The target is a CENP-V/GFA domain-containing protein from Aspergillaceae.

Target sequence: MSFFPTPTSERSTHQGSCHCGAVRFHFSLSPPLSEYPVVNCNCSICSKNGYLLVYPSLKDFTLESGDETIRTHQFGRHQAKHEFCGTCGSSCFIRLVGEDAPSIVAVNVRLLEECDLDKLNYKKVDGRSF

Starting nanobody, numbered sequentially along the chain: QVQLQESGGGLVQAGGSLRLSCAASGRTFDLDTVGWFRQAPGKEREFVAAILLIGGPTKYVDSVKGRFTISRDNSKNTVYLEMNSLKPEDTAVYYCGARKSGYYDADRPDKYDYWGQGTQVTVSS

Folding the sequences together gives this model.
Amino acid sequence: MSFFPTPTSERSTHQGSCHCGAVRFHFSLSPPLSEYPVVNCNCSICSKNGYLLVYPSLKDFTLESGDETIRTHQFGRHQAKHEFCGTCGSSCFIRLVGEDAPSIVAVNVRLLEECDLDKLNYKKVDGRSF
Amino acid sequence: QVQLQESGGGLVQAGGSLRLSCAASGRTFDLDTVGWFRQAPGKEREFVAAILLIGGPTKYVDSVKGRFTISRDNSKNTVYLEMNSLKPEDTAVYYCGARKSGYYDADRPDKYDYWGQGTQVTVSS
């Protein structure tokens, strides 16, 4: 089953940062963000971290600065690294662990510059019942 | 629309194993959950297992924990139910269900939007 949208011929490009500016990044996304089913999961970590997630391919994602500032939280089966800014606490990315992990990074769209969160399409995911 | 097709059922002796497959086609990108349910004659459809398609956490009914494993193949639009240590009480028609996104418990069959036709599993003593 495909969990991520199938790429199309259209792309959009995005830039973002944590609150203090130490972590900066950009990525491109297909389908474009305006058509992307942005994941809004209600599980405990997603709810507490305020995640609104998109999943660009790793080859389409660039961390411009802040690698030394990023701190990591893992739990459970330790299959995901939840990355946040060690200075301001902004919840930034989820990186997947293991050789068989898909080559994607989860990005919290709350960190995007010039993004109207009220105009995005959200996919509600019931992680809490699991 | 989404179409689901189960396969892998059959007759097996107690203690044996089977692997069920649920192949999905159509507009699958809106789905958040795939679940396995089963129905024995004269009984209501019972929750067996579910997998959340993002992240892959799983849920099982207590009677199958440790014996059944739900998994998925990201490349094939397919969800599996590996059934080990089968017992006669596992005999039922097994249904694959898929659910569009929403904040509902995965064990509620009334919240599933698509169903396969079912595959018979018969466990002889």

All complexes described here are computer models, and the binding outcomes drawn from them are predictions, not measurements.

## Candidate 1

Phe29Leu shrinks a binder CDR1 residue whose backbone hydrogen-bonds to target Lys123. Predicted affinity is essentially unchanged, and the starting sequence remains the working design. Leu29 keeps that bond and adds contact with target Pro5, suggesting that the ring is dispensable here.

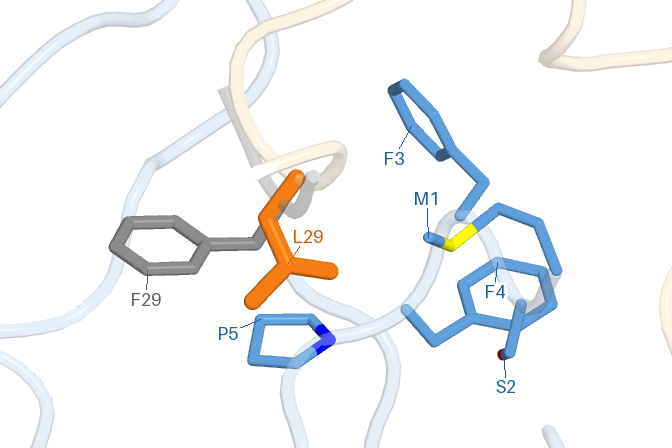
Phe29Leu beside target Met1 to Pro5, with the old side chain gray, the new one orange and target residues blue. Throughout, dashed lines are the polar contacts of just the one model drawn; the description keeps to bonds found in a majority of the models.

## Candidate 2

Phe29Arg and Thr33Ile in CDR1 accompany Tyr103Leu in CDR3. On the target, Phe29 bonds to Lys123 and Thr33 grazes Phe130, while Tyr103 hydrogen-bonds to the Asn40 backbone and lies against Asn42 and Lys124 to Asp126. The candidate is predicted to bind far more weakly and is discarded. It has no reliable modeled placement. Leucine cannot make tyrosine's side-chain hydrogen bond, but any of the edits could be responsible.

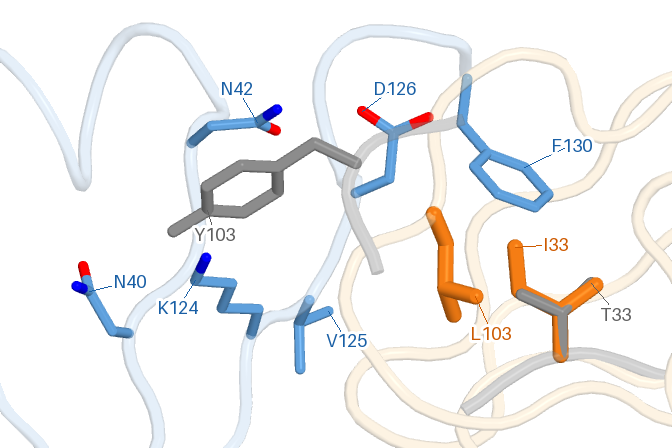
Tyr103Leu and Thr33Ile, overlaid on the earlier pose, near target Asn40, Asn42 and Phe130.

## Candidate 3

Tyr103Leu is now combined with Pro57Leu in CDR2, where proline rests on target Phe130, and Asp105Ser in CDR3, where aspartate contacts target Ser129. Predicted affinity falls, and the edits are dropped. The binding geometry is uncertain, and the missing tyrosine is again only one possible cause.

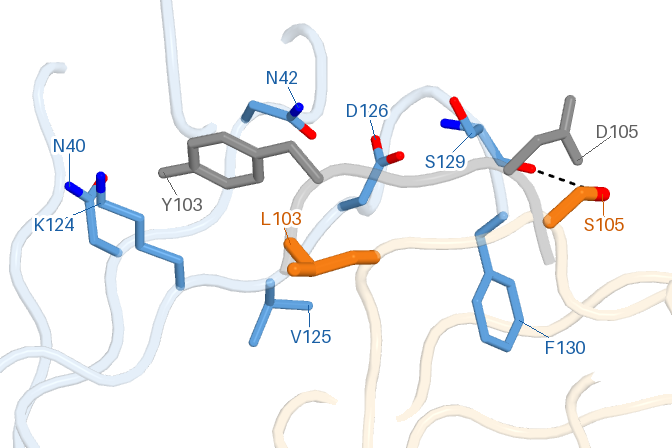
Tyr103Leu and Asp105Ser near target Asn40, Asp126 and Ser129.

## Candidate 4

Leu53Phe enlarges a CDR2 side chain nestled against target Met1 and Phe3. The edit is expected to reduce affinity and is not kept. No dependable arrangement emerges, perhaps because a rigid ring fits this hydrophobic spot less well than leucine.

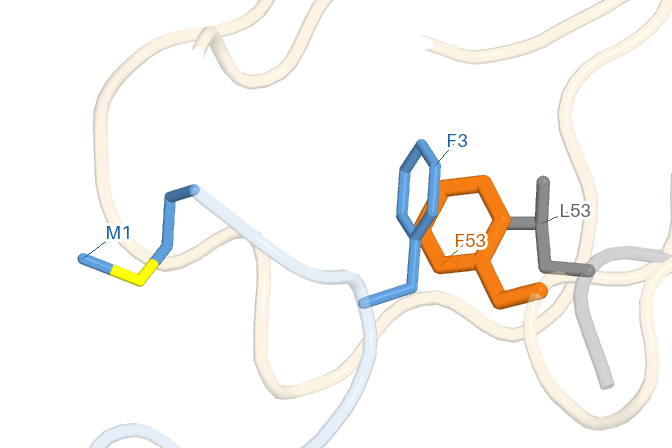
Leu53Phe beside target Met1 and Phe3.

## Candidate 5

Lys100Asp reverses the charge of a CDR3 residue with no persistent target contact. Predicted affinity rises, and this becomes the working design. Asp100 makes no lasting contact either, and binder Ile54 loses touch with target Phe4, so contacts do not explain the gain. A negative charge might suit a loop that passes target Lys123 and Lys124.

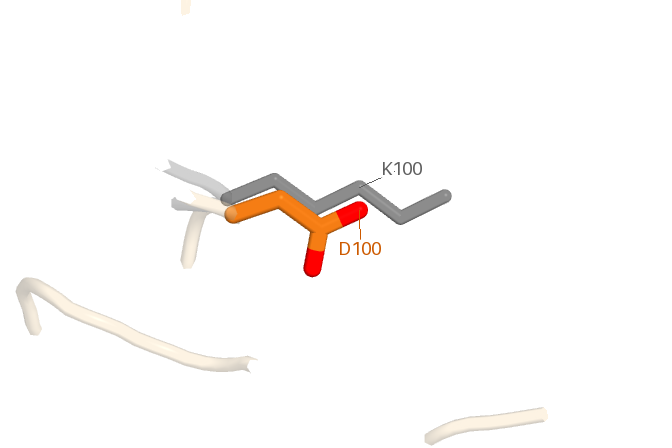
Lys100Asp, with no target residue close enough to draw.

## Candidate 6

Ser101Tyr replaces a small CDR3 residue lying against target Lys123 and Lys124. The candidate is predicted to bind more weakly, so serine stays. The model cannot place the binder with confidence, and there may be too little room for a ring beside this target strand.

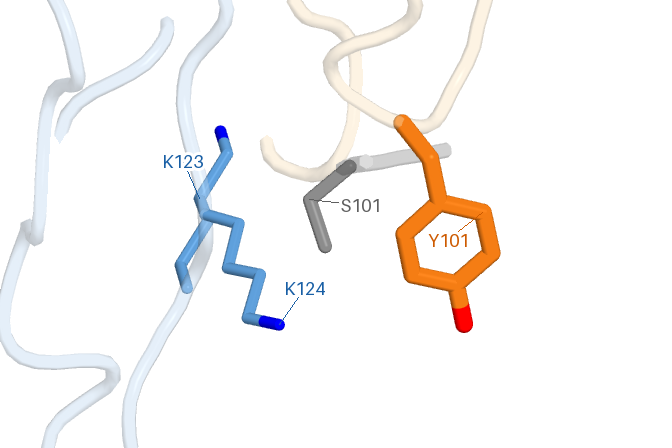
Ser101Tyr beside target Lys123 and Lys124.

## Candidate 7

Leu31Phe and Asp32Ser in CDR1 are joined by Pro57Arg. The Leu31 backbone bonds to target Lys123, Asp32 skims target Lys123 to Asp126, and Pro57 meets target Phe130. Predicted affinity falls sharply, leaving the working design as it was. With the complex poorly defined, the edits' separate effects cannot be read from this candidate.

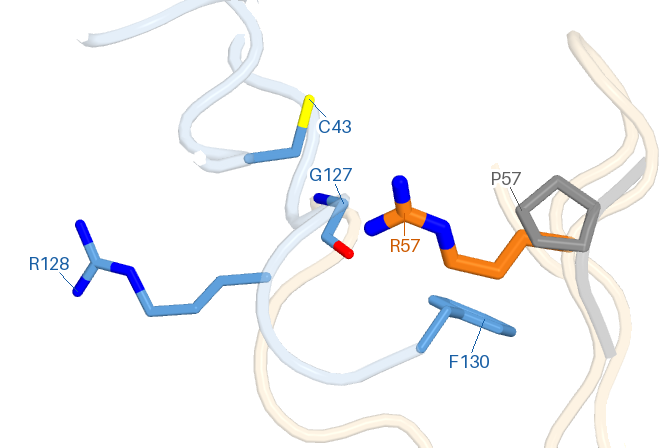
Pro57Arg, overlaid on the earlier pose, near target Cys43, Gly127, Arg128 and Phe130.

## Candidate 8

Ser101Asp is paired with Tyr103Leu, altering CDR3 residues that contact target Lys123 and Lys124 and hydrogen-bond to target Asn40, respectively. The pair is expected to reduce affinity greatly and is set aside. No trustworthy complex results. Any attraction between aspartate and the lysines is apparently insufficient, though neither edit is isolated.

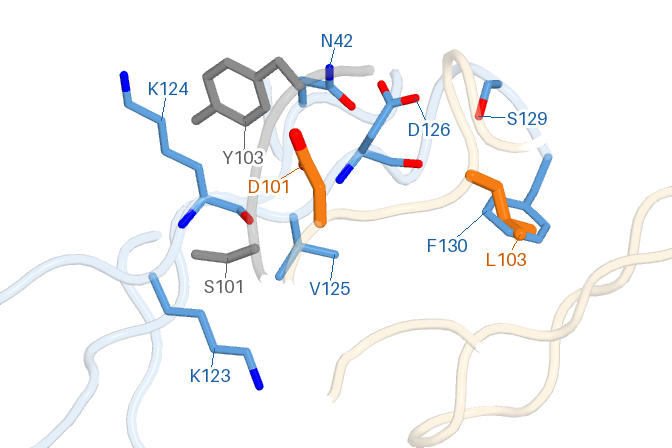
Tyr103Leu and Ser101Asp, overlaid on the earlier pose, near target Asn42, Lys123 and Lys124.

## Candidate 9

Leu31Phe is tested alone, at the binder residue whose backbone bonds to target Lys123. Predicted binding is much weaker, and the edit is dropped. The binder's placement becomes uncertain, possibly because this version of CDR1 cannot accommodate the ring. This edit could by itself account for the loss in candidate 7.

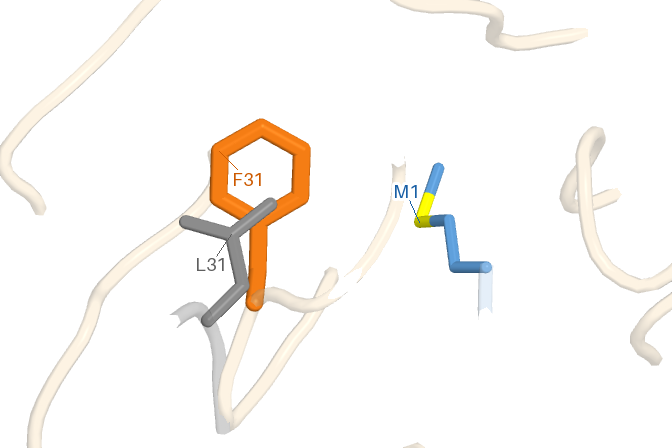
Leu31Phe, overlaid on the earlier pose, beside target Met1.

## Candidate 10

Leu52Pro in CDR2 comes with Arg99His and Gly102Leu in CDR3. Leu52 covers target Val125 and Phe130, Arg99 brushes target Asp126, and Gly102 pairs backbone to backbone with target Lys124. Predicted affinity drops steeply, and none of the edits is kept. The model finds no convincing fit. Proline could distort CDR2, or leucine could obstruct the close backbone approach that glycine allows.

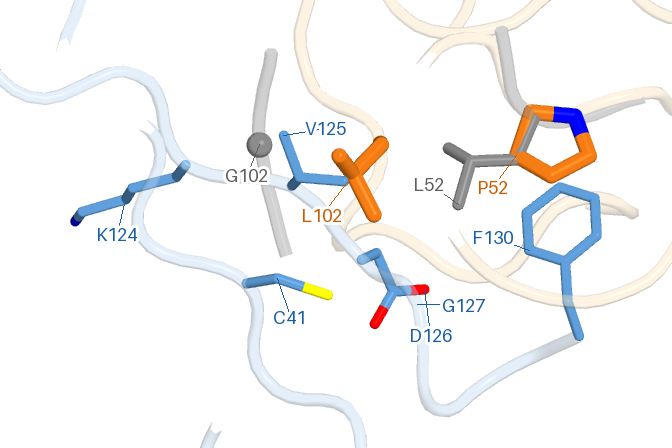
Gly102Leu and Leu52Pro, overlaid on the earlier pose, near target Lys124, Val125 and Phe130.

## Candidate 11

Phe29Tyr adds a hydroxyl to a binder residue that now only grazes target Ser2 and Lys123. Predicted affinity holds about level, so the working design stands. Tyr29 also brushes target Phe3 and Phe4, but these contacts seem too light to matter.

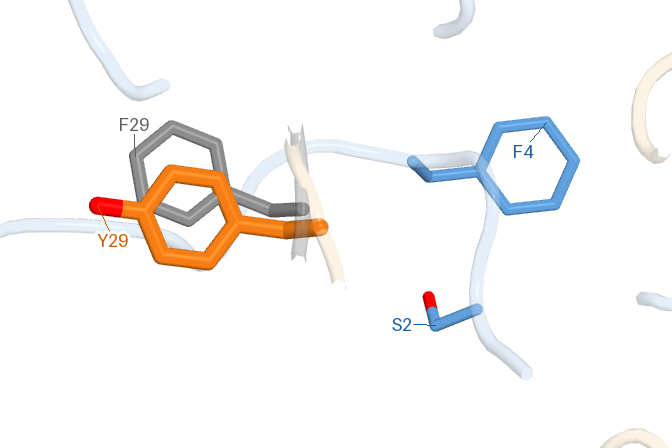
Phe29Tyr near target Ser2 and Phe4.

## Candidate 12

Ile54Ala in CDR2 is combined with Ser101Lys and Tyr103Phe. Ile54 lies against target Phe3, Val39 and Val125, Ser101 against target Lys123 and Lys124, and Tyr103 bonds to target Asn40. The candidate is predicted to bind far more weakly and is discarded. Its pose is unresolved. Lost hydrophobic bulk, a positive charge beside lysines and the missing hydroxyl are all plausible causes.

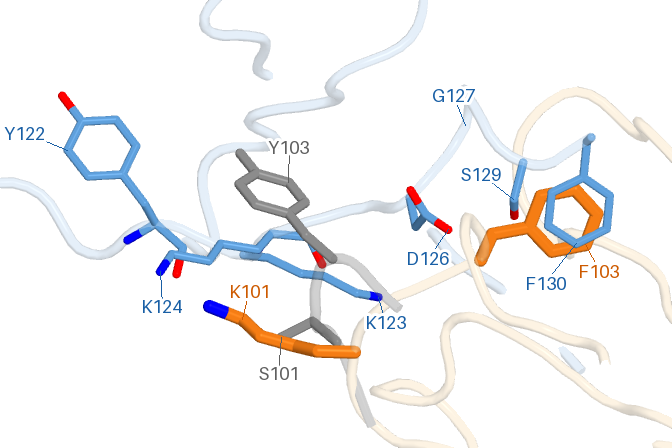
Tyr103Phe and Ser101Lys, overlaid on the earlier pose, near target Lys123, Lys124 and Asp126.

## Candidate 13

Ala50Trp and Lys59Ser change CDR2 residues that both touch target Phe130. They are expected to reduce affinity severely and are not retained. No reliable complex forms in the model. Tryptophan may fill the space that Phe130 needs, while serine may be too short to cover it.

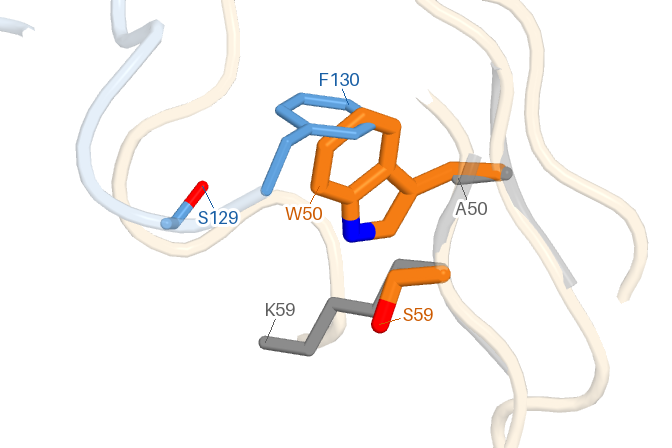
Ala50Trp and Lys59Ser, overlaid on the earlier pose, near target Ser129 and Phe130.

## Candidate 14

Asp32Ser and Pro57Arg return without Leu31Phe. Asp32 lightly contacts target Lys123 to Asp126, and Pro57 rests on target Phe130. The pair is expected to enhance affinity and enters the working design.

Arg57 keeps the Phe130 contact and hydrogen-bonds to the backbone of target Gly127 and Phe130, while Ser32 just reaches target Lys124 and Val125. Binder Ser101 and Asp105 gain hydrogen bonds to the target's Lys124 backbone and Ser129, respectively. Arginine's long reach offers a likely explanation, though the credit cannot be divided. The comparison also implicates Leu31Phe in candidate 7.

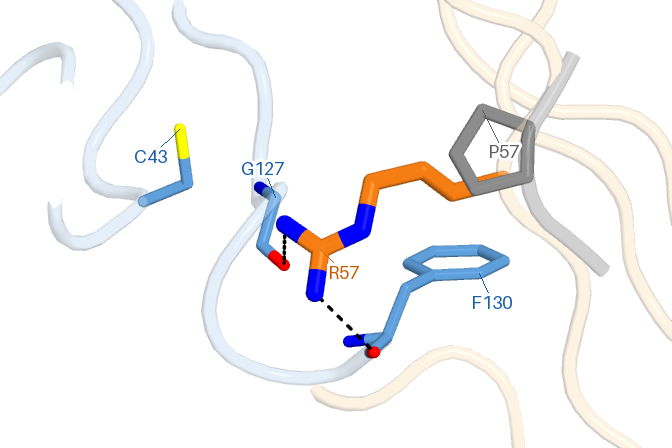
Pro57Arg near target Cys43, Gly127 and Phe130.

## Candidate 15

Asp105Pro removes a CDR3 carboxylate that hydrogen-bonds to target Ser129 but sits close to the like-charged target Asp126. The candidate is predicted to bind more tightly and becomes the working design. Pro105 touches both residues only lightly. Relief of repulsion, perhaps with a stiffer loop, probably outweighs the lost bond.

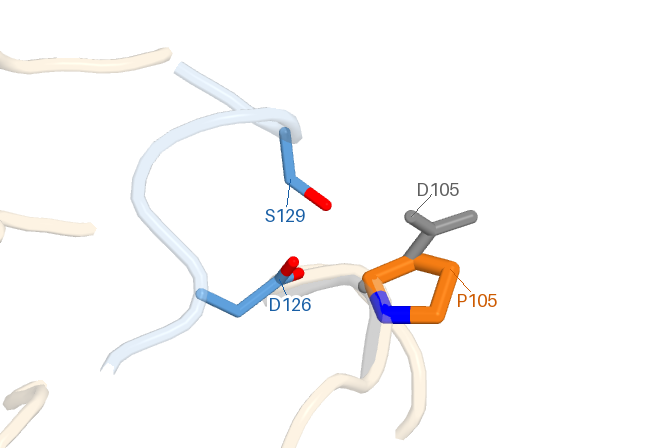
Asp105Pro beside target Asp126 and Ser129.

## Candidate 16

Tyr104Glu replaces a CDR3 ring that skims target Asp126 and Ser129. Predicted affinity falls, so tyrosine stays. Glu104 grazes only Asp126, which gains a backbone bond to binder Gly102 but loses its contact with binder Tyr103. Placing an acid near Asp126 again is the likely cost.

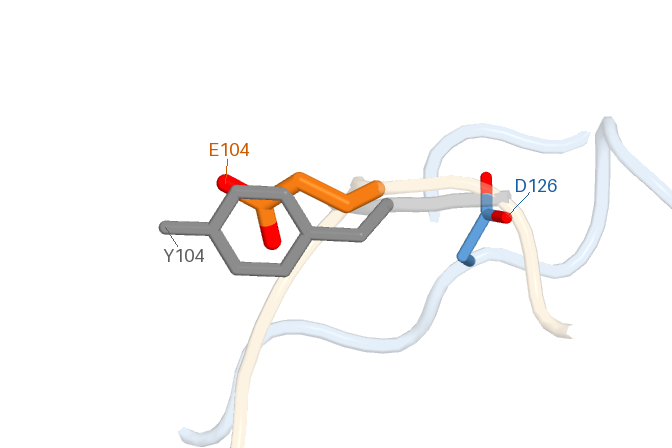
Tyr104Glu beside target Asp126.

## Candidate 17

Phe29Tyr and Leu31Phe are combined with Gly55Phe in CDR2. Phe29 rests on target Pro5, the backbones of Phe29 and Leu31 both bond to target Lys123, and Gly55 has no lasting target contact. Predicted affinity rises, and all the edits are kept.

Tyr29 gives up its Lys123 bond and lies against target Pro5 and Thr6. Phe31 keeps its bond, contacts target Met1 and pairs with the backbone of target Ser2. Binder Thr28 and Asp30 also form backbone bonds to Ser2, and Asp30 to target Phe4, while Phe55 makes no stable contact. Binder Leu52 and Tyr103 lose contact with target Val125 and Asp126, respectively.

Closer pairing of CDR1 with the target's N-terminus probably explains the gain. Since Phe29Tyr alone was neutral and Leu31Phe alone strongly unfavorable in an earlier background, the benefit appears to depend on the surrounding sequence.

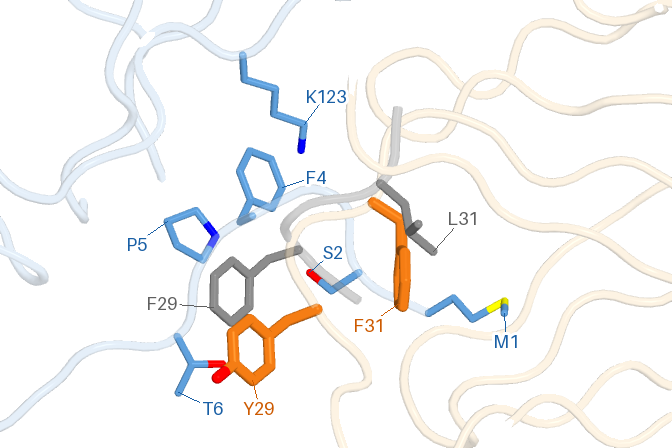
Phe29Tyr and Leu31Phe near target Met1, Ser2, Phe4, Pro5, Thr6 and Lys123.

## The final design and the target's preferences

Candidate 17 is the best design overall, carrying Phe29Tyr, Leu31Phe, Asp32Ser, Gly55Phe, Pro57Arg, Lys100Asp and Asp105Pro. Its interface is modeled with confidence, and it is predicted to bind far more tightly than the starting nanobody.

Final sequence: QVQLQESGGGLVQAGGSLRLSCAASGRTYDFSTVGWFRQAPGKEREFVAAILLIFGRTKYVDSVKGRFTISRDNSKNTVYLEMNSLKPEDTAVYYCGARDSGYYPADRPDKYDYWGQGTQVTVSS

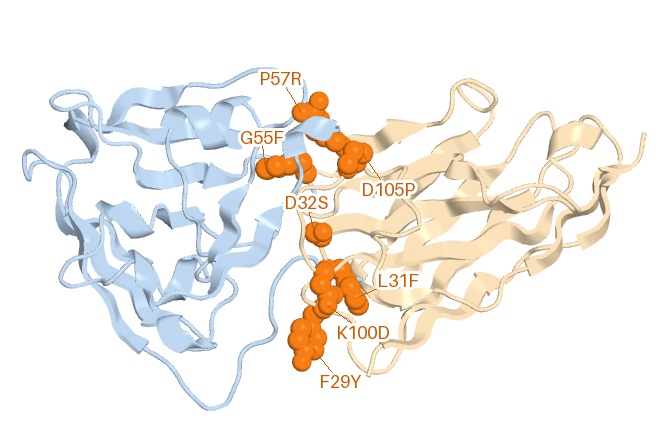
The final complex, with the target pale blue, the binder pale orange and side chains that differ from the start as orange spheres.

At the target's N-terminus, the predictions favor backbone pairing with binder residues 28, 30 and 31, and hydrophobic cover for Met1, Phe3 and Phe4 from residues including Val34, Leu53 and Ile54. Along the target's Lys123 to Val125 strand, they favor binder Asp30 in a salt bridge with Lys123, small Ser101 and Gly102, and Tyr103 reaching across to target Asn40. Every candidate lacking that tyrosine has lower predicted affinity, although each carries other edits too.

Around target Phe130, the models favor a small Ala50, a hydrophobic Leu52, and the long side chains of Arg57 and Lys59. Away from direct contact, they prefer aspartate to lysine at binder position 100. They disfavor acids at binder positions 104 and 105, near target Asp126, and the aromatic replacements tried at 53 and 101. Phenylalanine at 31 is favored only in the company of the other final edits.